# Editing an antibody Fv against a Flavobacterium HMA domain

The target is an HMA domain-containing protein from Flavobacterium, and the sequence used here may be just one domain of it.

Target sequence: MKQTNPQILVFKTDITELCSNCEVAKKLNTHPLINEWSIDTEDKDNILRIVTTNIVPQQIIQLVTESGHYCSEL

The binder is an antibody Fv, starting from: VH: EVQLVESGGGLVQPGGSLRLSCAASGFDLEYNFIHWVRQAPGKGLEWVGWIIPASDETDYADSVKGRFTISADTSKNTAYLQMNSLRAEDTAVYYCARGDFLLEYWGQGTLVTVSS VL: DIQMTQSPSSLSASVGDRVTITCRASQDIRKQLAWYQQKPGKAPKLLIYSADALKSGVPSRFSGSGSGTDFTLTISSLQPEDFATYYCQQYRSLRATFGQGTKVEIK

Computed backbone of the complex, before any changes:
Amino acid sequence: MKQTNPQILVFKTDITELCSNCEVAKKLNTHPLINEWSIDTEDKDNILRIVTTNIVPQQIIQLVTESGHYCSEL
Amino acid sequence: EVQLVESGGGLVQPGGSLRLSCAASGFDLEYNFIHWVRQAPGKGLEWVGWIIPASDETDYADSVKGRFTISADTSKNTAYLQMNSLRAEDTAVYYCARGDFLLEYWGQGTLVTVSS
Amino acid sequence: DIQMTQSPSSLSASVGDRVTITCRASQDIRKQLAWYQQKPGKAPKLLIYSADALKSGVPSRFSGSGSGTDFTLTISSLQPEDFATYYCQQYRSLRATFGQGTKVEIK
Repeated sequence: MKQTNPQILVFKTDITELCSNCEVAKKLNTHPLINEWSIDTEDKDNILRIVTTNIVPQQIIQLVTESGHYCSEL
Repeated sequence: EVQLVESGGGLVQPGGSLRLSCAASGFDLEYNFIHWVRQAPGKGLEWVGWIIPASDETDYADSVKGRFTISADTSKNTAYLQMNSLRAEDTAVYYCARGDFLLEYWGQGTLVTVSS
Repeated sequence: DIQMTQSPSSLSASVGDRVTITCRASQDIRKQLAWYQQKPGKAPKLLIYSADALKSGVPSRFSGSGSGTDFTLTISSLQPEDFATYYCQQYRSLRATFGQGTKVEIK
């Protein structure tokens, strides 16, 4: 692994309701390469912010879209 | 839909080599962890290793390190397991799986038998 | 590497029974634990992730619990299709490890 420093990734989503028990939250909370995450549902774009080590944006997009939500990189 | 199909298994003598293929469809192999997991007859699951094709980063279980190599050809959407210096204890069904460490999608497996 | 120990190695049960399988990790894995079901001749199937989250389509008779080092899979009322081998897997580490499996048999 070439990068050991956390990176910040930011996404537009359609996640309008934050739920601690929903599929997206449970998967993000236990992902071994995600240090922290948040969703700003007050923003019109429902901004998902990911602090991560060595994850590319396509992995997050795939996780969120396979959980039933729109996701694109900002 | 997401599918993984292993191929290349068969009978091989101790000390021999064999290459397994994992053909992926329904997703882009390049940006996914692809794992190899094996299961000896009547035994449990043993993780073999993984690759991230985009960065060519790999890791291996200690039991196979130095003998097995995982690679990928993103133009064919296929991952490979090159097995060298095979031993009887390498006899197993070999699965490939996709997941961010949650192995949600598995192939059907391919049997490798290492025997005289 | 993180060692995973399942208990029991096998059990016999009747349809309708409550079945409990435990899994212990050699170090704290928080809730980074998955459960898989495997039937003979088939690949494993993910049942539970995050220790207690059911994968979509998994019957509600399956449940998971635990955090840290001790985890439990429970089948509240065993059905004929549940006779299988069950594996826990930690994903705290990038180097996955599985429990040795628990075979659930009829009778």

The site includes one helical stretch bearing Glu23, Lys26, Lys27 and Thr30, and another bearing Gln58, Gln59, Gln62 and Glu66. Loops contribute His31, Pro32, Leu33, Asn54 and Val56.

Binder residues carry the prefix H: (heavy chain) or L: (light chain), and residues without a prefix belong to the target. Numbering runs sequentially along each chain and follows no antibody scheme. Each variant is compared with its parent, the best design so far. None of these binders has been made or tested; all structures and binding effects are predictions.

## H:N32S + L:K31H

H:Asn32, in CDR-H1, hydrogen-bonds to Gln62, while L:Lys31, in CDR-L1, only grazes Thr30. Introduced into the binder, H:N32S + L:K31H gives a predicted affinity that is roughly conserved.

The serine keeps the bond to Gln62, and the histidine stays peripheral. Nearby, L:Ser50 loses its hydrogen bonds and L:Gln32 stops packing on Thr30. The parent stays.

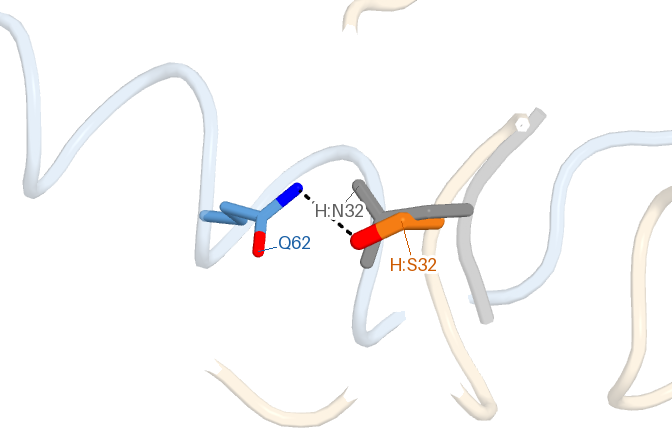
H:N32S beside target Gln62, with the old side chain gray, the new one orange and target residues blue. Each close-up shows one of several predicted models, with close polar atoms joined by dashes; the discussion ignores those that don't recur across predictions.

## H:F33L + L:L94F

H:Phe33 rests on Leu33, and L:Leu94, in CDR-L3, covers Pro32 and Leu33. After H:F33L + L:L94F, the binder is expected to show a large loss in affinity relative to the parent.

No reliable pose emerges. Both edits preserve hydrophobic character, so shape may be the problem, though their effects cannot be separated.

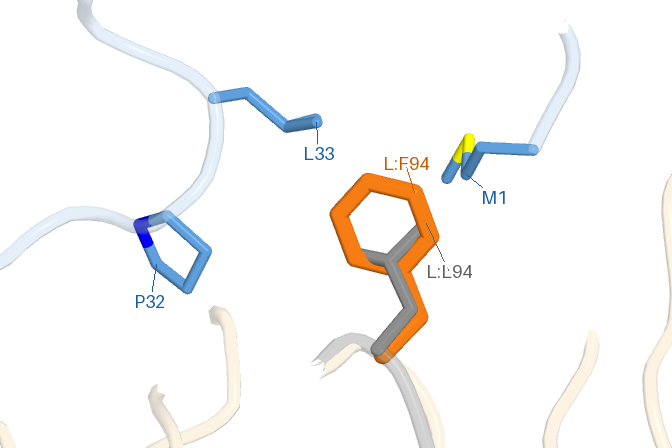
L:L94F with target Met1, Pro32 and Leu33.

## L:Y49K

The framework residue L:Tyr49 lies against Lys26 and Lys27. With L:Y49K in place, predicted binding falls sharply.

The complex has no dependable pose, but electrostatics offers a likely reason. A tyrosine ring can pack along the hydrocarbon stems of lysines, whereas another lysine brings positive charge to an already positive patch.

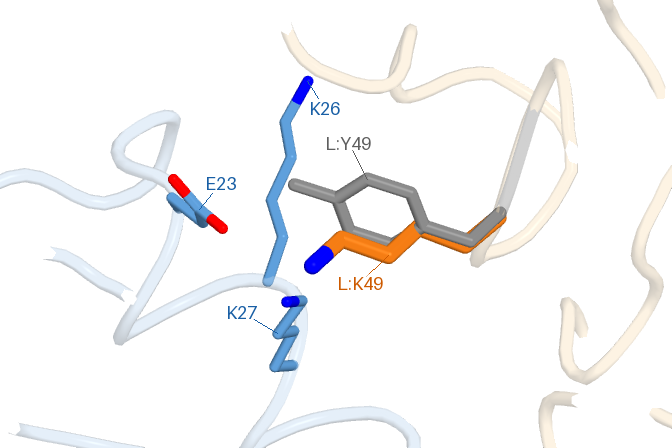
L:Y49K overlaid on the parent's pose, with target Glu23, Lys26 and Lys27.

## H:F33Q

Here H:Phe33, which packs on Leu33, changes alone. With H:F33Q in place, the binder appears in the model to match the parent.

The glutamine makes no lasting contact, while H:Ala54 picks up packing on Val56. The ring therefore seems dispensable, or its loss is offset. The edit is not kept.

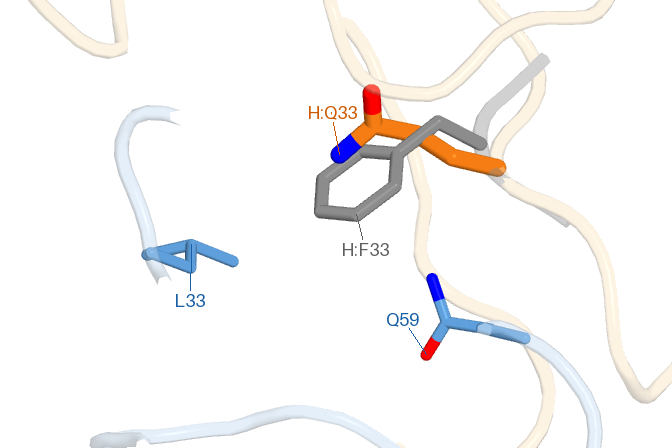
H:F33Q with target Leu33 and Gln59.

## H:Y31T + H:D100Y

H:Tyr31 packs on Val56 and Gln58. H:Asp100, in CDR-H3, sits against His31 and hydrogen-bonds to Gln59. Introduced together, H:Y31T + H:D100Y give a predicted affinity that is severely compromised.

The variant cannot be placed with confidence. Removing a ring from CDR-H1 may cost packing, and a tyrosine may crowd the polar spot that aspartate occupies. Either or both could be responsible.

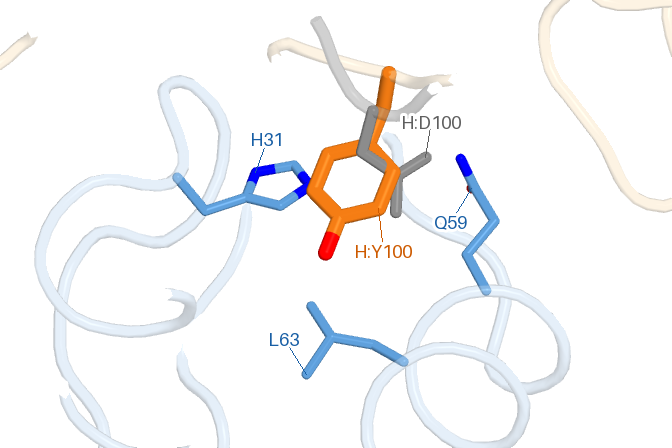
H:D100Y overlaid on the parent's pose, with target His31, Gln59 and Leu63.

## L:Q32Y + L:L94E

L:Gln32 packs on Thr30 and hydrogen-bonds to its backbone; L:Leu94 covers Pro32 and Leu33. After L:Q32Y + L:L94E, the modelled binder shows a loss in affinity relative to the parent.

The tyrosine packs on Pro32 but gives up the backbone bond, and the glutamate finds no stable partner. H:Phe101 also loses Pro32. A charged side chain probably suits this nonpolar loop poorly, although the lost bond may matter too.

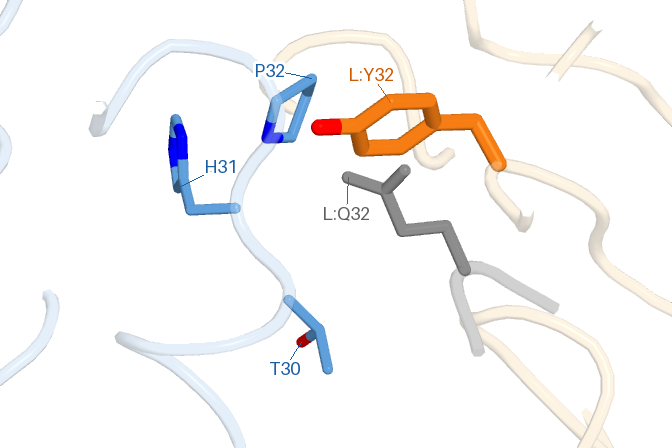
L:Q32Y with target Thr30, His31 and Pro32.

## H:Y31F + L:Q32H

H:Tyr31 lies on Val56 and Gln58, and L:Gln32 holds Thr30 through packing and a backbone hydrogen bond. With H:Y31F + L:Q32H in place, computed binding falls steeply.

The phenylalanine retains only Gln58, the histidine reproduces glutamine's contacts, and L:Ser50 shifts its packing from Thr30 to Lys26. These small changes do not explain so large a drop.

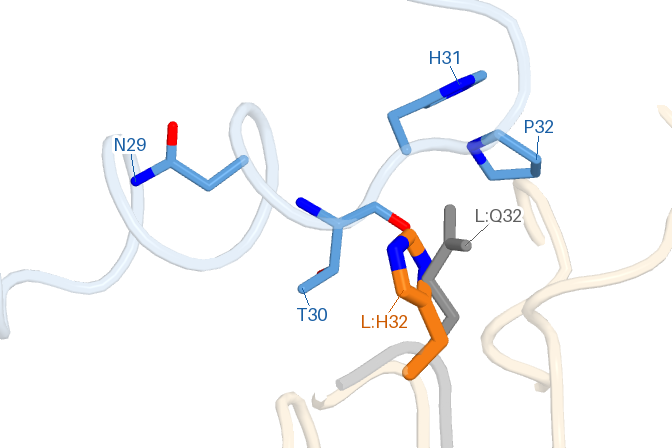
L:Q32H with target Asn29, Thr30, His31 and Pro32.

## H:N32S

H:Asn32, the hydrogen-bond partner of Gln62, now changes by itself. With H:N32S in place, the binder is predicted to outbind the parent, and this variant becomes the new parent.

The serine only brushes Gln59 and Gln62, so contacts do not account for the gain. Comparison with the first variant suggests that L:K31H cancels the benefit there.

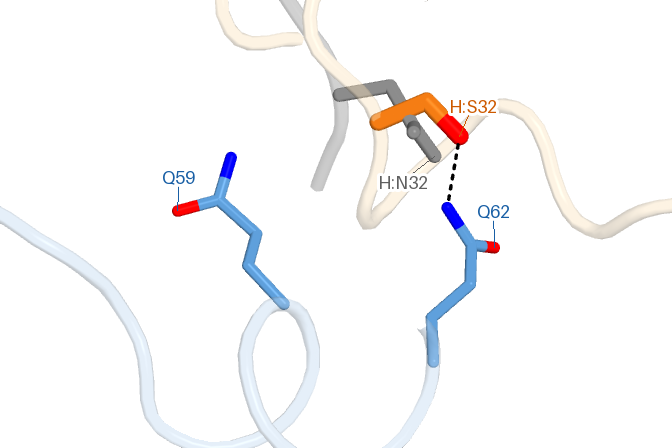
H:N32S with target Gln59 and Gln62.

## H:F27Y + H:Y31T

In this parent, H:Phe27 is at the edge of Gln62's reach and H:Tyr31 packs on Gln58. Introduced into the binder, H:F27Y + H:Y31T gives a computed affinity that is badly compromised.

H:Tyr27 remains marginal, while H:Thr31 packs on Gln58 and Gln62 and hydrogen-bonds to the latter. Added contacts evidently do not guarantee a better prediction. Both variants with H:Thr31 fare poorly, hinting that a ring is preferred, but neither isolates the edit.

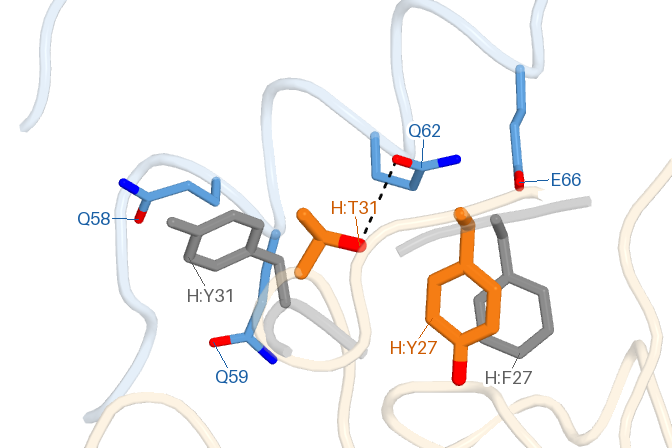
H:F27Y + H:Y31T with target Gln58, Gln59, Gln62 and Glu66.

## L:L94Y

L:Leu94 sits on the nonpolar pair Pro32 and Leu33. After L:L94Y, the binder is expected to lose affinity relative to the parent.

The tyrosine touches the same residues, and L:Tyr91 gains packing on Pro32, so no missing contact explains the result. Given the earlier variants with phenylalanine and glutamate here, a medium-sized aliphatic side chain seems the best fit.

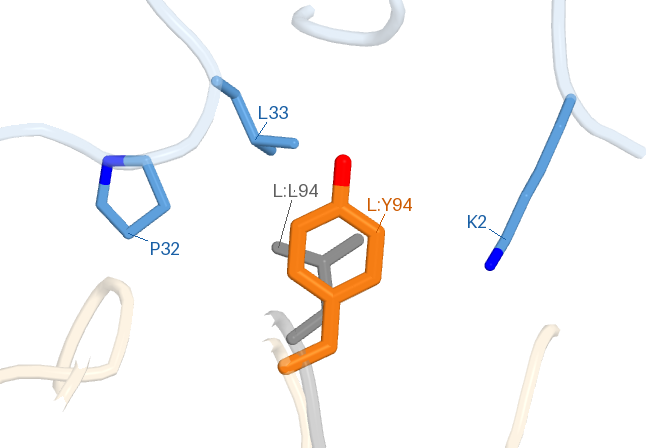
L:L94Y with target Lys2, Pro32 and Leu33.

## L:Y91H

L:Tyr91, in CDR-L3, both packs on Thr30 and hydrogen-bonds to it. With L:Y91H in place, predicted binding drops a long way.

Histidine keeps the packing but loses the bond, probably because it is too short to stand in for the tyrosine hydroxyl. The disturbance spreads: H:Phe101 trades Leu33 for Lys27 and His31, and L:Ser50 loses its bond to the Lys26 backbone.

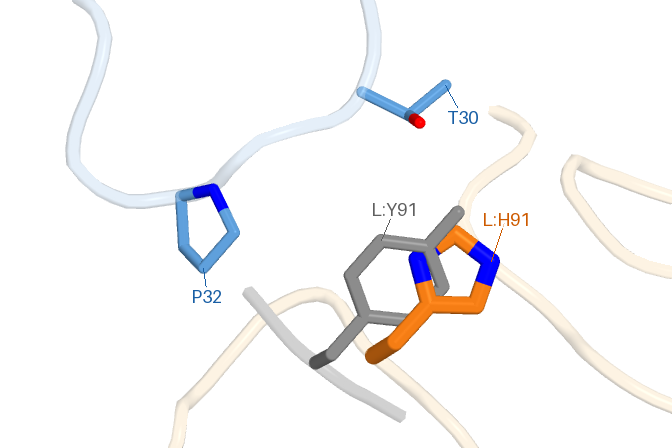
L:Y91H with target Thr30 and Pro32.

## H:E57V + L:Y49K

H:Glu57, in CDR-H2, packs on Met1 and hydrogen-bonds to Asn54, while L:Tyr49 rests on Lys26 and Lys27. With H:E57V + L:Y49K in place, the modelled binder appears to underperform the parent by a wide margin.

No trustworthy pose results. Valine's side chain cannot hydrogen-bond to Asn54, but L:Y49K is this disruptive alone, so we learn little about H:Glu57.

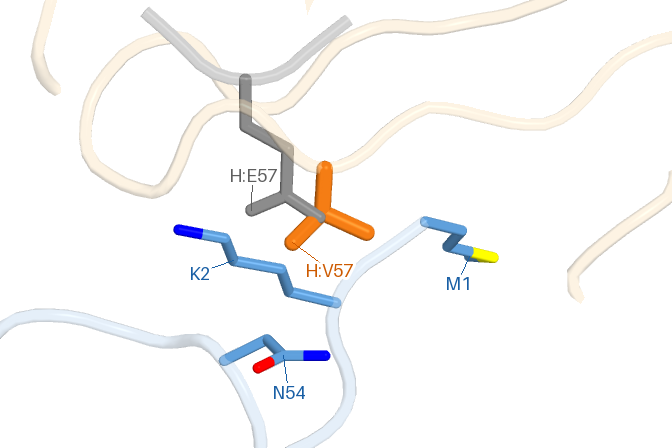
H:E57V with target Met1, Lys2 and Asn54.

## H:R98T + L:Q32S

H:Arg98 forms a salt bridge with Glu66, and L:Gln32 packs on Thr30 and bonds to its backbone. Introduced into the binder, H:R98T + L:Q32S leaves predicted affinity about the same.

The salt bridge disappears, as does the bond from H:Asp100 to His31. The serine keeps the backbone bond without the packing. The bridge may be worth little, as is common for exposed ion pairs, unless the serine compensates. The parent stays.

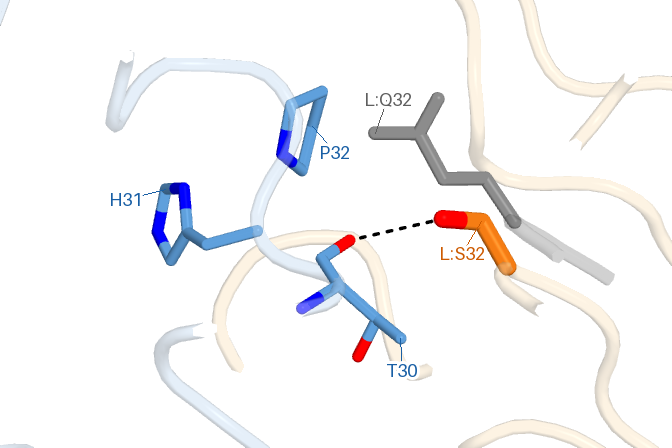
L:Q32S with target Thr30, His31 and Pro32.

## H:Y31F + H:F33Y

H:Tyr31 packs on Gln58, and H:Phe33 on Leu33 and Gln59. After H:Y31F + H:F33Y, the binder shows a predicted gain in affinity over the parent, and both edits are carried forward.

H:Phe31 reaches Val56 as well as Gln58, while H:Tyr33 packs only on Leu33. A less polar ring may suit Val56, but neither edit can be credited alone. H:Y31F also appears in an earlier, much poorer variant, which points to L:Q32H or the surrounding sequence as the trouble there.

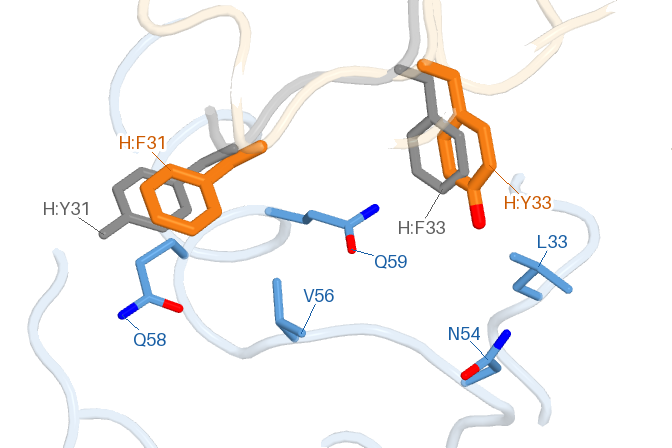
H:Y31F + H:F33Y with target Leu33, Asn54, Val56, Gln58 and Gln59.

## L:Y49I

L:Tyr49 still lies against Lys26 and Lys27. With L:Y49I in place, computed binding stays level.

Isoleucine only skims Glu23 and the lysines, but L:Ser50 gains packing on Lys26 and L:Asp52 gains a salt bridge to it. An uncharged replacement is tolerated, which supports charge repulsion as the explanation for L:Y49K. The tyrosine is retained.

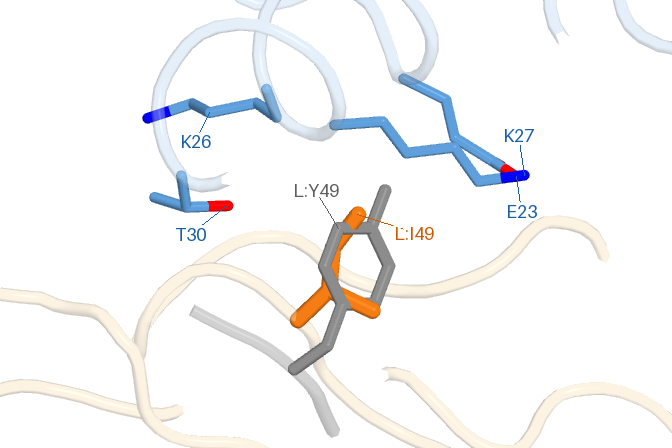
L:Y49I with target Glu23, Lys26, Lys27 and Thr30.

## L:Q32H + L:A53S

L:Gln32 hydrogen-bonds to the Thr30 backbone, and L:Ala53, in CDR-L2, makes glancing contact with Lys26. With L:Q32H + L:A53S in place, the binder is predicted to underperform the parent.

Both new residues keep those contacts, though L:Leu94 slips off Pro32. Every variant with a ring replacing L:Gln32 has lost ground, so bulk may be unwelcome, but each also carries another edit.

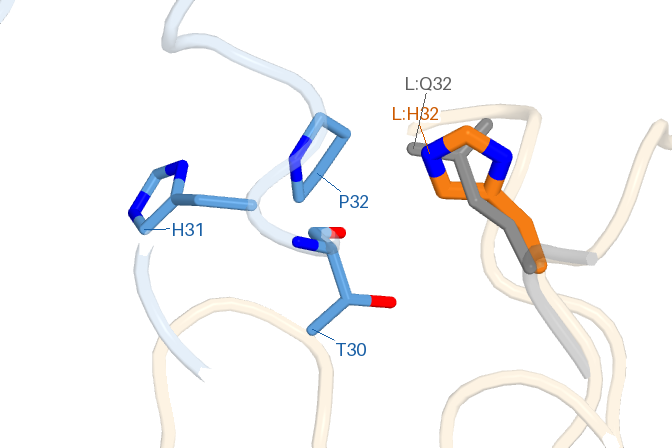
L:Q32H with target Thr30, His31 and Pro32.

## H:S32N + H:I52F

H:Ser32 hydrogen-bonds to Gln62 in this parent, and H:Ile52, in CDR-H2, hardly reaches Gln59. Introduced into the binder, H:S32N + H:I52F gives a predicted affinity that is improved, and both edits are kept.

The restored asparagine also bonds to Gln62. H:Phe52 packs on Gln59 and Val56, which H:Phe31 now leaves, and H:Asp100 gains a bond to Gln59. Since serine was earlier preferred to asparagine, the larger ring filling spare room is the likelier cause, although it is never tried alone.

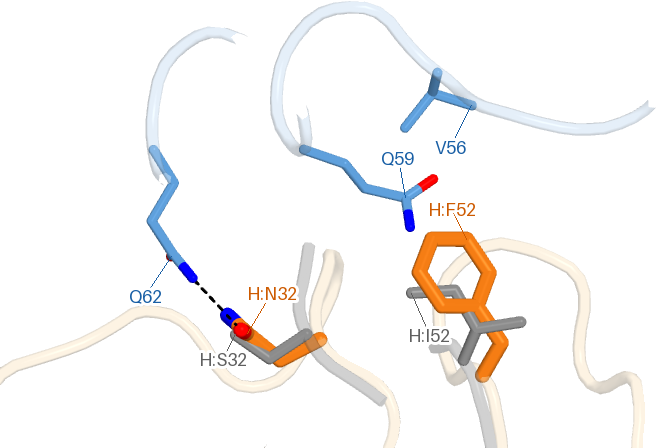
H:S32N + H:I52F with target Val56, Gln59 and Gln62.

## The resulting design

That last variant is the best overall. It differs from the start by H:Y31F + H:F33Y + H:I52F, has a confidently modelled interface, and is predicted to bind far better.

Final sequence: VH: EVQLVESGGGLVQPGGSLRLSCAASGFDLEFNYIHWVRQAPGKGLEWVGWIFPASDETDYADSVKGRFTISADTSKNTAYLQMNSLRAEDTAVYYCARGDFLLEYWGQGTLVTVSS VL: DIQMTQSPSSLSASVGDRVTITCRASQDIRKQLAWYQQKPGKAPKLLIYSADALKSGVPSRFSGSGSGTDFTLTISSLQPEDFATYYCQQYRSLRATFGQGTKVEIK

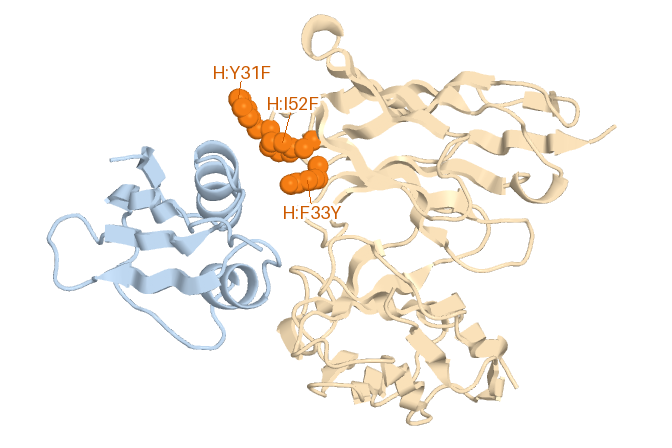
The whole final complex, with the target pale blue, the binder pale orange and side chains that differ from the start as orange spheres.

## What this target wants from a binder

Around Thr30, the predictions favor well-placed hydrogen bonds. L:Tyr91 has the clearest support, since histidine there is very costly. It is joined by L:Ser50 and by a non-aromatic polar residue, glutamine or perhaps serine, at L:32.

On Pro32 and Leu33, they favor hydrophobic cover from L:Leu94 and H:Phe101, although the latter is never varied. Beside Lys26 and Lys27, they favor an uncharged tyrosine or isoleucine at L:49, with L:Asp52 and H:Glu104, both unedited, supplying salt bridges.

Across Val56, Gln58 and Gln59, the best predictions come with aromatic rings at H:31 and H:52, alongside H:Asp100 bonding to His31 and Gln59. Asparagine or serine serves at H:32, opposite Gln62. The ring at H:33 and the salt bridge from H:Arg98 appear more negotiable.

The predictions argue most directly against lysine at L:49, histidine at L:91 and tyrosine at L:94. On the weaker evidence of paired edits, they also disfavor phenylalanine or glutamate at L:94, rings at L:32, threonine at H:31 and tyrosine at H:100.